# An antibody Fv against an Olsenella nucleotidyltransferase domain protein

The starting design is an antibody Fv, with paired heavy-chain and light-chain variable domains, set against a nucleotidyltransferase domain-containing protein from Olsenella sp. YH-ols2217. All structures and changes in binding described here are computed, not measured.

Target sequence: MVLTIDRITQAVHSACRGRPVSAAFLFGSYARGEATAESDVDLRIECTGCYRFSDVLDIQEALERELGLSVDVLSKPKRLMAPEFRAALDRDERLICVTQ

Starting design: VH: QVQLVQSGGEVKKPGASVKVSCKASGYPPTKLELSWVRQAPGQGLEWMGWISAKYDLTNYEQKFQGRVTMTTDTSTGTAYMELRSLTSDDTAVYYCARPLPRSVGSLFSSPLDVWGQGTTVTVSS VL: DIQLTQSPDSLAVSLGERATINCKSSQSLRYEGKEDDVLAWYQQKPGQPPKLLIYWASTRASGVPDRFSGSGSGTDFTLTISSLQAEDVAVYYCQQSYTDYLTFGGGTKVDIK

In silico complex, binder last:
């Protein structure tokens, strides 16, 4: 019910392959080591070049299918986020995937 | 199916406070995320702020900073919006609204796809 | 602070004819690197809460009839009702979510001529 970080990382690497993603970060309760059976997997992605919101939805759906639990994927630039949310990301987030 | 049911209308005097409730059903209470939007008679929509129980965060429109408090009770799945120091300019219908759950790119900048029925607050002397 | 200006303030359109509503943003609603714009359209009938019609500038929400379409990009956006029906009498609002501080346009009232 609670996934390991390694399992999440493996799925994210698979889901990012061949897509316009330059980096993916884990945040939220999984990144803090506080996840429960009810926790979402929270991801923030940075994208290369041109992409659409449907590309981000495709990643989210693929991860939900593979991991069997709710996944929230954010693609909004941090500079446009509310200050308190951005501060929480800066404190907690953990790089788990880079493009290659 | 997500539904938002709000508390009933209220009549208040200038200087008082009002606290509007919004009970969400069909949604995990610990993940409750809502925006509050108001509409004065004959006027357009005005966003007031959002709250996330999931991230334990609030974000208020500048106009309402210091006068508004948004909270959640995760045991009941109920959100509250309290507006203080009321004036006649605060007479409006107050809505809670839920962002589209599958929107990506921003948790709180998502379209508002489920709306409560609205709560009329009238401020008169 | 992103301002949305809708035009016209009101319009009257004959049944079965096209209605066109414009929304102009004070700045681009397109994130760098994205091909989509963060703009939504809502319909509000008297005595009812708003109903989401369009999001991401051109994506129809579930259950919204095909006669509603959104177009435009950057700063200039359009909602089109291709064949106006009696049930489409309402006020229409655009809304941006480019930042975490949402704003709405002033609204456009659509009536039958």

Numbering runs sequentially along each chain, without an antibody numbering scheme. Heavy-chain CDR-H2 meets the target's acidic Asp40, Asp42 and Asp72, while CDR-H3 lies against its Phe53, Leu57, Leu74 and Lys76. Light-chain CDR-L1 follows target Cys50 to Phe53, and CDR-L3 touches target Lys76 and Leu80 to Ala82. Each variant is compared with its parent, the best design so far.

## CDR-L1 and CDR-H3

Is there any binding benefit from mutating light-chain glycine 33 to aspartate and aspartate 36 to isoleucine?

Prediction: None; the pair is a large liability. Ile36 still touches target Phe53 but cannot reproduce the aspartate's salt bridge to Arg52 or hydrogen bond to the Phe53 backbone. Light-chain positions 33 and 35 also lose their backbone bonds to target Tyr51, suggesting that the loop loosens.

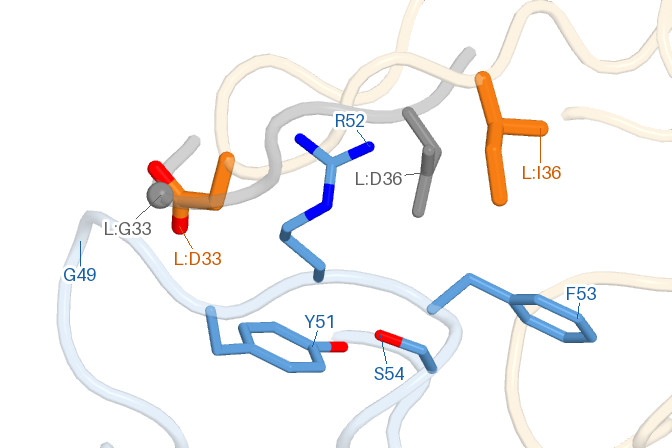
Light-chain aspartate 36 to isoleucine and glycine 33 to aspartate near target Tyr51, Arg52 and Phe53, with old side chains gray, new ones orange and target residues blue. These views use one predicted model apiece and draw its polar contacts as dashes; the text counts only contacts that most of the models share.

Does the variant with heavy-chain valine 104 to glycine and leucine 112 to phenylalanine retain, exceed or fall short of the parent's binding?

Prediction: It exceeds it and becomes the parent. Val104 rests against target Phe53, Val56 and Leu57, whereas Gly104 only grazes the target and position 112 has no lasting contact either way. The contacts do not explain the gain, though glycine may let CDR-H3 settle more comfortably.

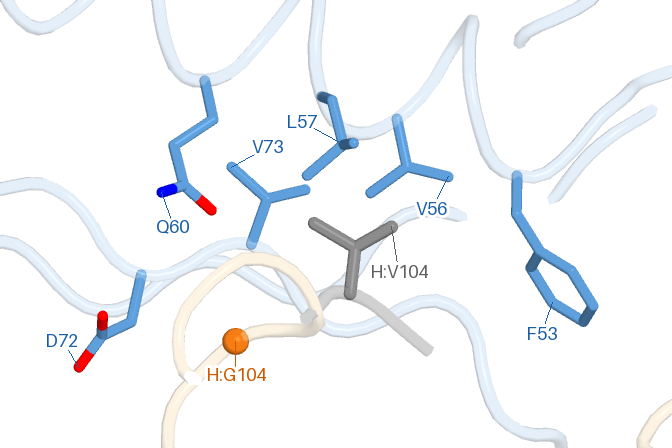
Heavy-chain valine 104 to glycine near target Phe53, Val56 and Leu57.

True or false: mutating heavy-chain serines 103 and 106 to glycine, light-chain lysine 34 to phenylalanine and light-chain tyrosine 101 to serine loosens binding.

Prediction: False; binding is roughly equal, and the parent stays. Light-chain Phe34 gives up the lysine's hydrogen bond to target Ser75 but spreads further, reaching Cys47, Arg52 and Val56. The other positions hardly touch the target.

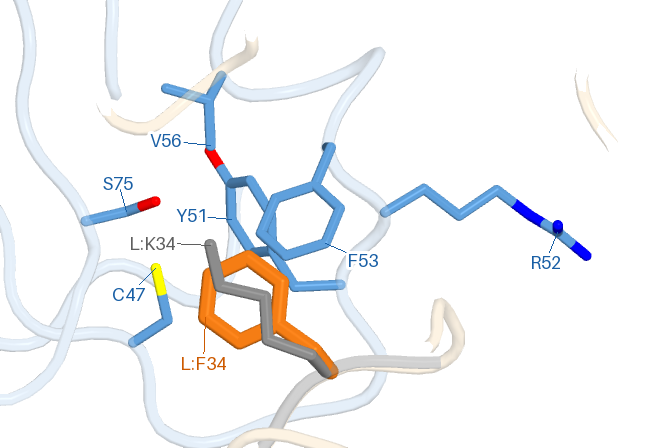
Light-chain lysine 34 to phenylalanine near target Tyr51, Phe53 and Ser75.

## CDR-H2 and the neighbouring loops

Does mutating heavy-chain lysine 54 to asparagine and light-chain aspartate 37 to leucine weaken or strengthen the grip?

Prediction: It weakens it. Lys54 forms salt bridges with target Asp40, Asp42 and Asp72, and the shorter, neutral asparagine loses them all. Light-chain Asp37 only brushes target Phe53, so the missing positive charge is the likelier cause.

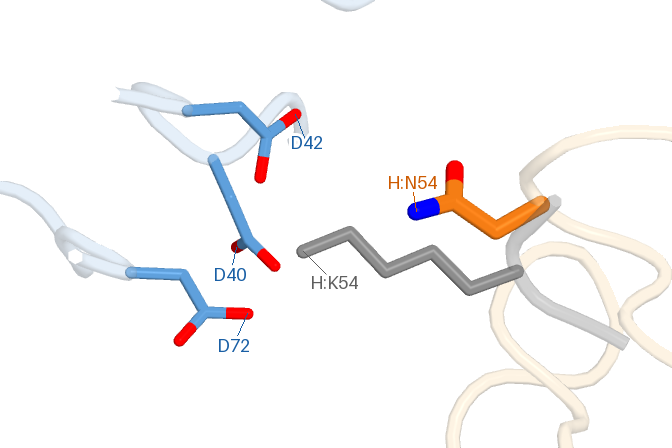
Heavy-chain lysine 54 to asparagine near target Asp40, Asp42 and Asp72.

How would you characterise the effect of heavy-chain phenylalanine 108 to glutamate with light-chain glycine 33 to tyrosine?

Prediction: Neutral; binding is essentially unaltered, so neither is kept. Position 108 trades nonpolar contact with target Phe85 for hydrogen bonds to Ser75 and the Lys76 backbone. Light-chain Tyr33 preserves the backbone bond to target Tyr51 and adds contact with Cys47 to Gly49.

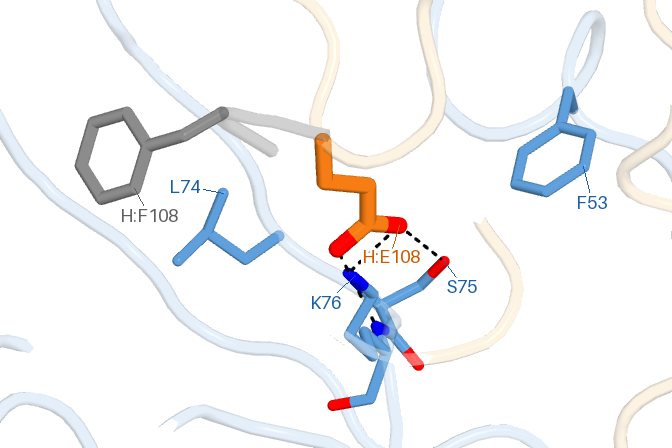
Heavy-chain phenylalanine 108 to glutamate near target Leu74, Ser75 and Lys76, with the old binder laid onto the new pose.

Does binding benefit from heavy-chain lysine 54 to asparagine together with arginine 102 to proline?

Prediction: No, they are a liability. The salt bridges to the target's aspartates vanish again, and Pro102 lacks the arginine's contact with target Leu57. A second loss with Asn54, beside a different mutation, supports the case for lysine.

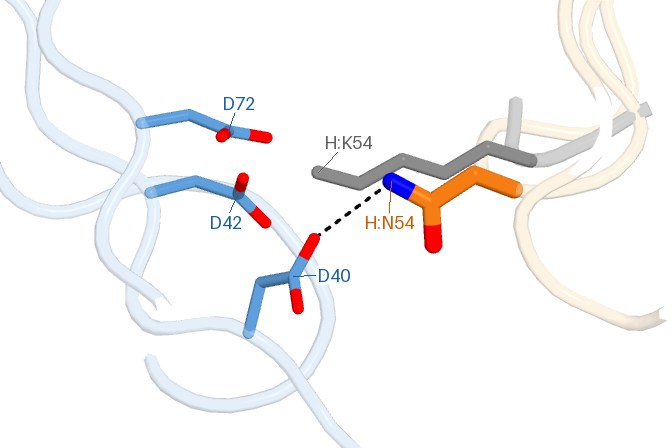
Heavy-chain lysine 54 to asparagine beside target Asp40, Asp42 and Asp72.

## CDR-L1 and CDR-L3

Does the variant with light-chain tyrosine 31 to glutamate and aspartate 36 to isoleucine match, surpass or fall short of the parent?

Prediction: It falls far short. The Tyr31 ring lies across target Phe53, Lys76, Pro77 and Leu80, a largely nonpolar surface of which glutamate retains only Pro77. Ile36 again lacks the aspartate's polar bonds, and light-chain Lys34 and Val38 lose contact with target Phe53.

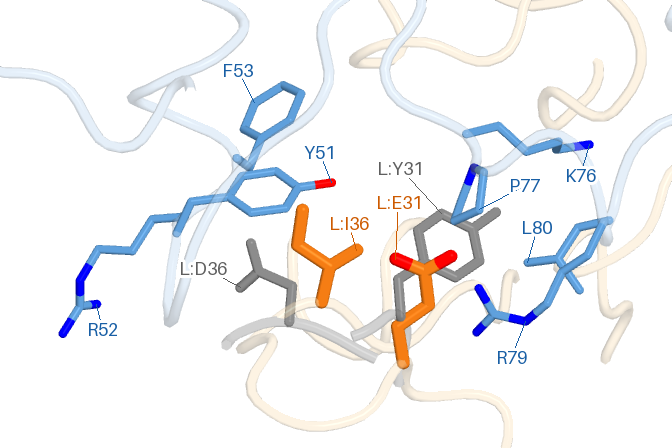
Light-chain tyrosine 31 to glutamate and aspartate 36 to isoleucine near target Arg52, Phe53, Pro77 and Leu80.

True or false: binding loosens with heavy-chain glycine 104 to leucine and serine 106 to asparagine, plus light-chain tyrosine 98 to phenylalanine and aspartate 100 to asparagine.

Prediction: True, the variant binds less tightly. Light-chain Asn100 loses the salt bridge to target Lys76 and the hydrogen bonds to the Leu80 and Ala82 backbone, a plausible cause. Light-chain Phe98 still covers target Leu80, while the new heavy-chain side chains make only glancing contact.

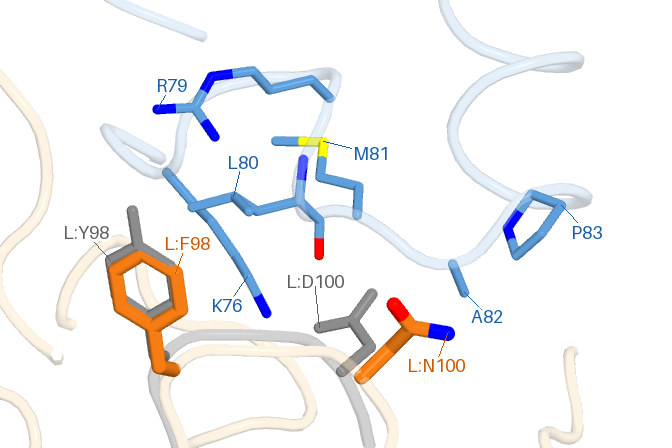
Light-chain aspartate 100 to asparagine and tyrosine 98 to phenylalanine near target Lys76, Leu80 and Ala82.

Is the grip weakened or strengthened by light-chain glutamate 35 to proline, tyrosine 98 to asparagine, threonine 99 to tyrosine and aspartate 100 to glutamate?

Prediction: Weakened. Proline has no backbone amide hydrogen, and position 35 loses its bond to target Tyr51. Tyr99 takes over contact with target Leu80 from position 98, but Glu100 shifts to target Pro83, abandoning the aspartate's salt bridge and hydrogen bonds.

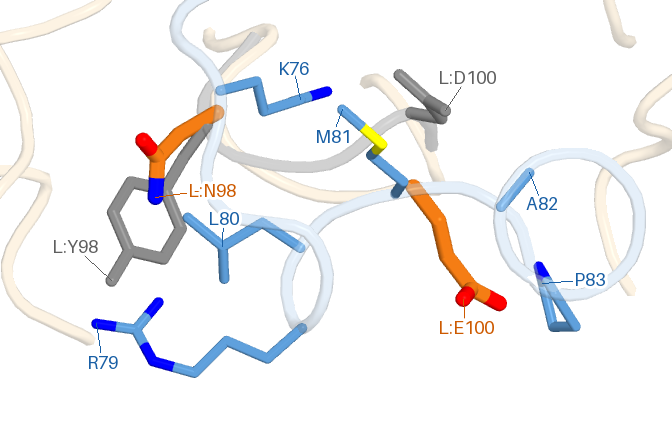
Light-chain aspartate 100 to glutamate and tyrosine 98 to asparagine near target Lys76, Leu80 and Pro83.

What is the effect of heavy-chain serine 106 to tryptophan with light-chain glycine 33 to valine, tryptophan 56 to isoleucine and threonine 99 to tyrosine?

Prediction: Neutral; binding is about the same, and the parent stays. Light-chain Val33 keeps the backbone bond to target Tyr51. Heavy-chain Trp106 reaches target Phe53 and light-chain Tyr99 reaches Leu80, perhaps offsetting light-chain Ile56's lost contact with target Leu57.

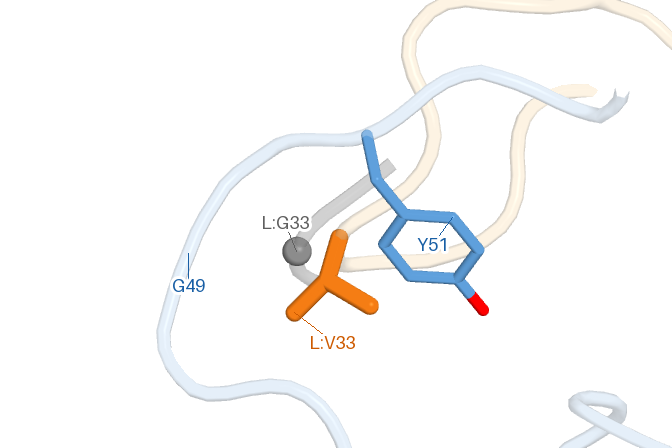
Light-chain glycine 33 to valine near target Gly49 and Tyr51.

Is anything gained in binding from heavy-chain asparagine 59 to serine and light-chain aspartate 36 to tyrosine?

Prediction: No benefit, no harm, and neither is kept. Heavy-chain Ser59 exchanges contact with target Ala82 for a hydrogen bond to Glu84. Light-chain Tyr36 loses the aspartate's polar bonds but lies against target Tyr51, Arg52 and Phe53. The salt bridge is therefore dispensable here, possibly because the broad ring compensates as isoleucine cannot.

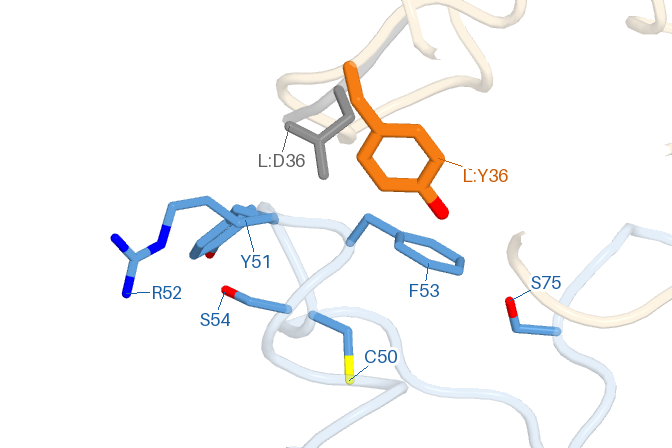
Light-chain aspartate 36 to tyrosine near target Tyr51, Arg52 and Phe53.

Does the variant with heavy-chain proline 111 to alanine and light-chain lysine 34 to leucine retain, exceed or fall short of the parent's binding?

Prediction: It exceeds it, and both mutations carry forward. Light-chain Leu34 loses the hydrogen bond to target Ser75 but nestles against Tyr51, Arg52 and Phe53. An uncharged side chain plausibly suits these rings and the nearby arginine. Heavy-chain position 111 stays off the target but could affect loop shape.

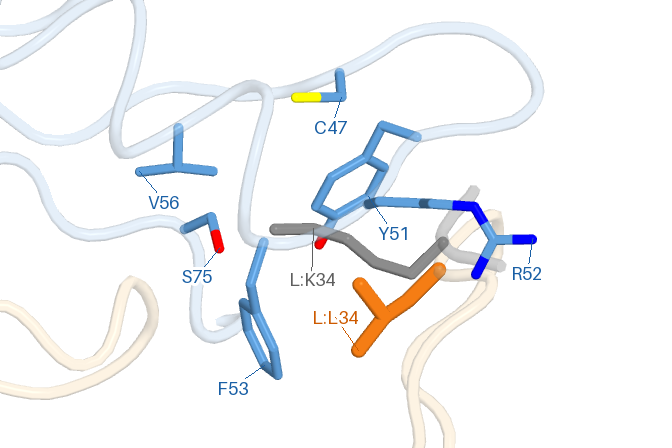
Light-chain lysine 34 to leucine near target Tyr51, Arg52 and Phe53.

True or false: heavy-chain serine 109 to lysine, with light-chain tyrosine 31 to glycine, aspartate 36 to serine and tyrosine 98 to tryptophan, loosens binding.

Prediction: True, and by a large margin. Light-chain Gly31 forfeits all the tyrosine's contacts, and Ser36 keeps the bond to the target Phe53 backbone but loses the Arg52 salt bridge. Heavy-chain Lys109 drops the serine's hydrogen bond to target Lys76, which may repel it. Light-chain Trp98 still touches target Leu80.

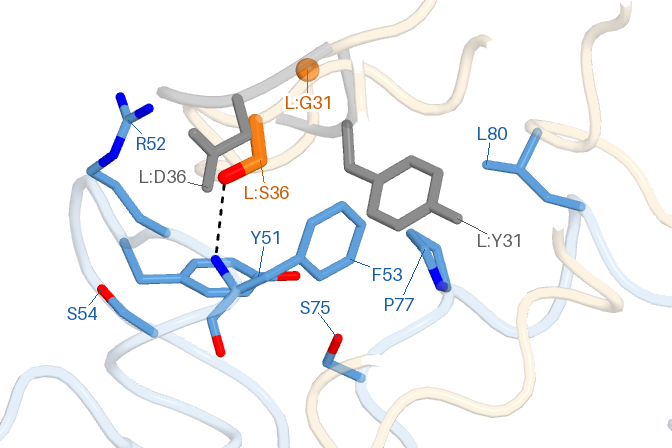
Light-chain aspartate 36 to serine and tyrosine 31 to glycine near target Arg52, Phe53, Pro77 and Leu80.

## CDR-H3 and the loops around it

Do heavy-chain leucine 57 to isoleucine and arginine 102 to phenylalanine weaken or strengthen the grip?

Prediction: Neither; the grip is essentially unchanged, and the parent stays. Ile57 preserves contact with target Glu84 and Phe85. Phe102 swaps a salt bridge with target Glu64 for contact with target Leu57, so that charge pair appears replaceable.

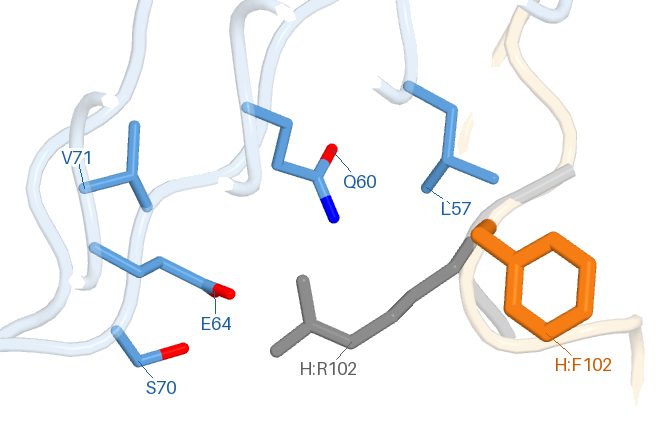
Heavy-chain arginine 102 to phenylalanine near target Leu57, Gln60 and Glu64.

How is binding affected by heavy-chain glutamate 33 to serine and leucine 107 to serine, with light-chain glutamate 35 to glutamine and tyrosine 101 to phenylalanine?

Prediction: Favourably; binding improves, and this variant becomes the parent. Heavy-chain Ser107 replaces leucine's packing against target Asp72 and Leu74 with a hydrogen bond to Asp72, arguably a better match for a carboxylate. Heavy-chain Tyr55 gains one to the same aspartate. Light-chain Gln35 trades its salt bridge with target Arg52 for a backbone hydrogen bond and adds packing on Tyr51. Light-chain Phe101 still touches target Pro83, and heavy-chain position 33 remains out of contact. The credit cannot be divided.

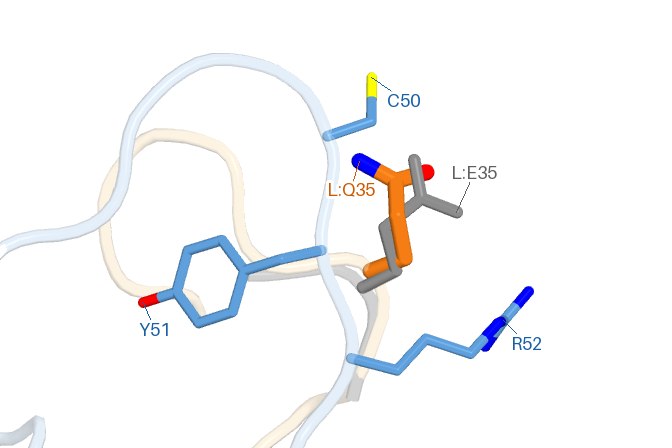
Light-chain glutamate 35 to glutamine near target Cys50, Tyr51 and Arg52.

Is there a binding benefit from heavy-chain phenylalanine 108 to tyrosine and light-chain serine 97 to lysine?

Prediction: None; they are a large liability. Heavy-chain Tyr108 leaves target Phe85, although the earlier Glu108 variant tolerates losing that contact. Light-chain Lys97 loses a backbone hydrogen bond to target Lys76 and brings like charges together, which may matter more. Heavy-chain Tyr55 also releases target Asp72.

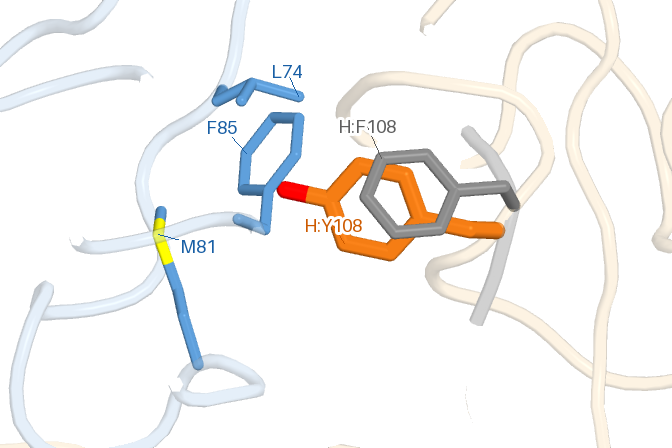
Heavy-chain phenylalanine 108 to tyrosine near target Leu74, Met81 and Phe85.

Does the variant with heavy-chain asparagine 59 to methionine and light-chain leucine 34 to phenylalanine match, surpass or fall short of the parent?

Prediction: It falls short. Heavy-chain Met59 keeps contact with target Ala82. Light-chain Phe34 touches more of the target than leucine does, but neighbouring Gln35 loses its packing on target Tyr51 and its bond to Arg52. The ring may crowd the loop, consistent with the earlier Phe34 variant merely matching its lysine-bearing parent.

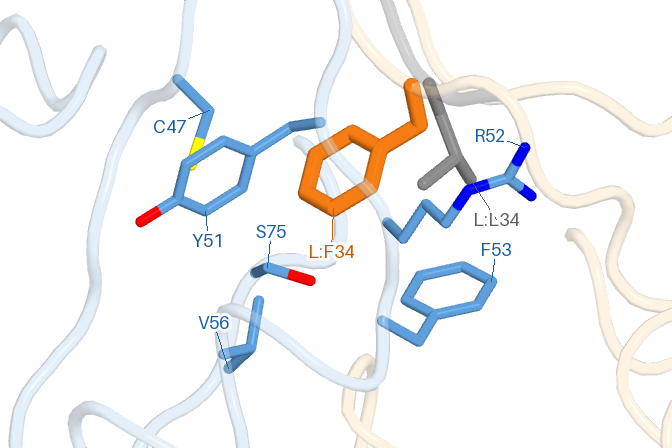
Light-chain leucine 34 to phenylalanine near target Cys47, Tyr51, Arg52 and Phe53.

True or false: heavy-chain glycine 105 to lysine with light-chain aspartate 100 to glutamate loosens binding.

Prediction: True, the variant binds less tightly. Heavy-chain Lys105 touches target Phe53 and Val56 but loses glycine's backbone bonds to Ser75 and Lys76. Light-chain Glu100 keeps the salt bridge to target Lys76 yet loses the bonds to the Leu80 and Ala82 backbone, suggesting that length matters as well as charge.

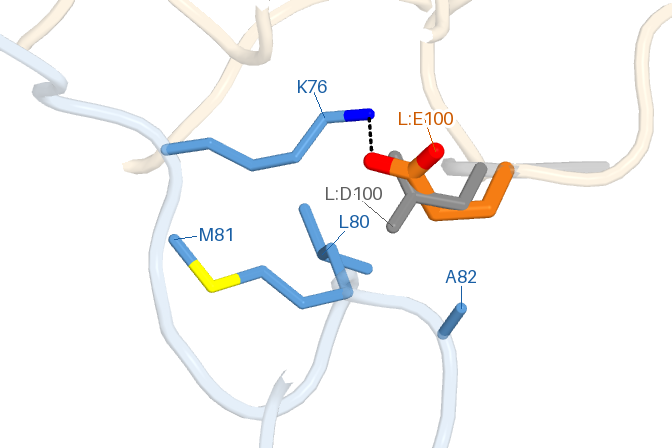
Light-chain aspartate 100 to glutamate near target Lys76, Leu80, Met81 and Ala82.

## The whole interface

The best design carries heavy-chain Ser33, Gly104, Ser107, Ala111 and Phe112, with light-chain Leu34, Gln35 and Phe101. It is predicted to bind far better than the starting design, with a confidently modelled interface.

Final design: VH: QVQLVQSGGEVKKPGASVKVSCKASGYPPTKLSLSWVRQAPGQGLEWMGWISAKYDLTNYEQKFQGRVTMTTDTSTGTAYMELRSLTSDDTAVYYCARPLPRSGGSSFSSAFDVWGQGTTVTVSS VL: DIQLTQSPDSLAVSLGERATINCKSSQSLRYEGLQDDVLAWYQQKPGQPPKLLIYWASTRASGVPDRFSGSGSGTDFTLTISSLQAEDVAVYYCQQSYTDFLTFGGGTKVDIK

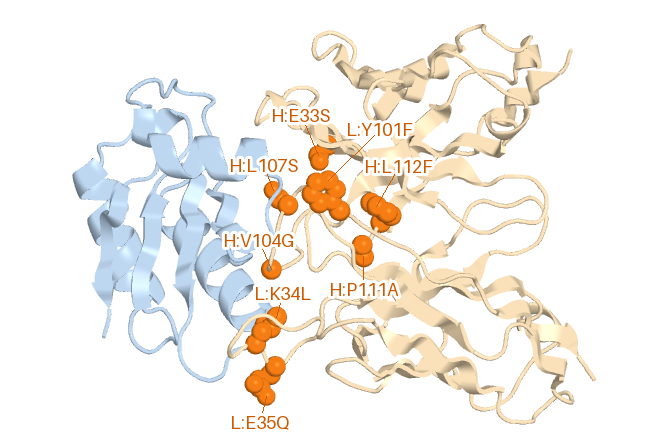
The final complex, with the target pale blue, the binder pale orange and side chains that differ from the start as orange spheres.

Because mutations arrive in groups, preferences at single positions are inferences. At the target's acidic patch, the predictions favour a positive charge from heavy-chain Lys54 and hydrogen-bond donors from Tyr55 and Ser107. Beside target Ser75 and Lys76, they favour heavy-chain glycines at 104 and 105, which bond through the backbone.

Along target Tyr51 to Phe53, they favour intact CDR-L1 backbone bonds, a medium-sized nonpolar residue at light-chain 34, glutamine at 35, and aspartate or tyrosine at 36. The target's Lys76 to Ala82 stretch appears to want the ring of light-chain Tyr31 and the short, negative side chain of light-chain Asp100.

The predictions argue against stripping away those side chains, placing isoleucine at light-chain 36, adding bulk at heavy-chain 104 or 105, or putting lysine near target Lys76. Extra contact seems of little use when it costs backbone hydrogen bonds.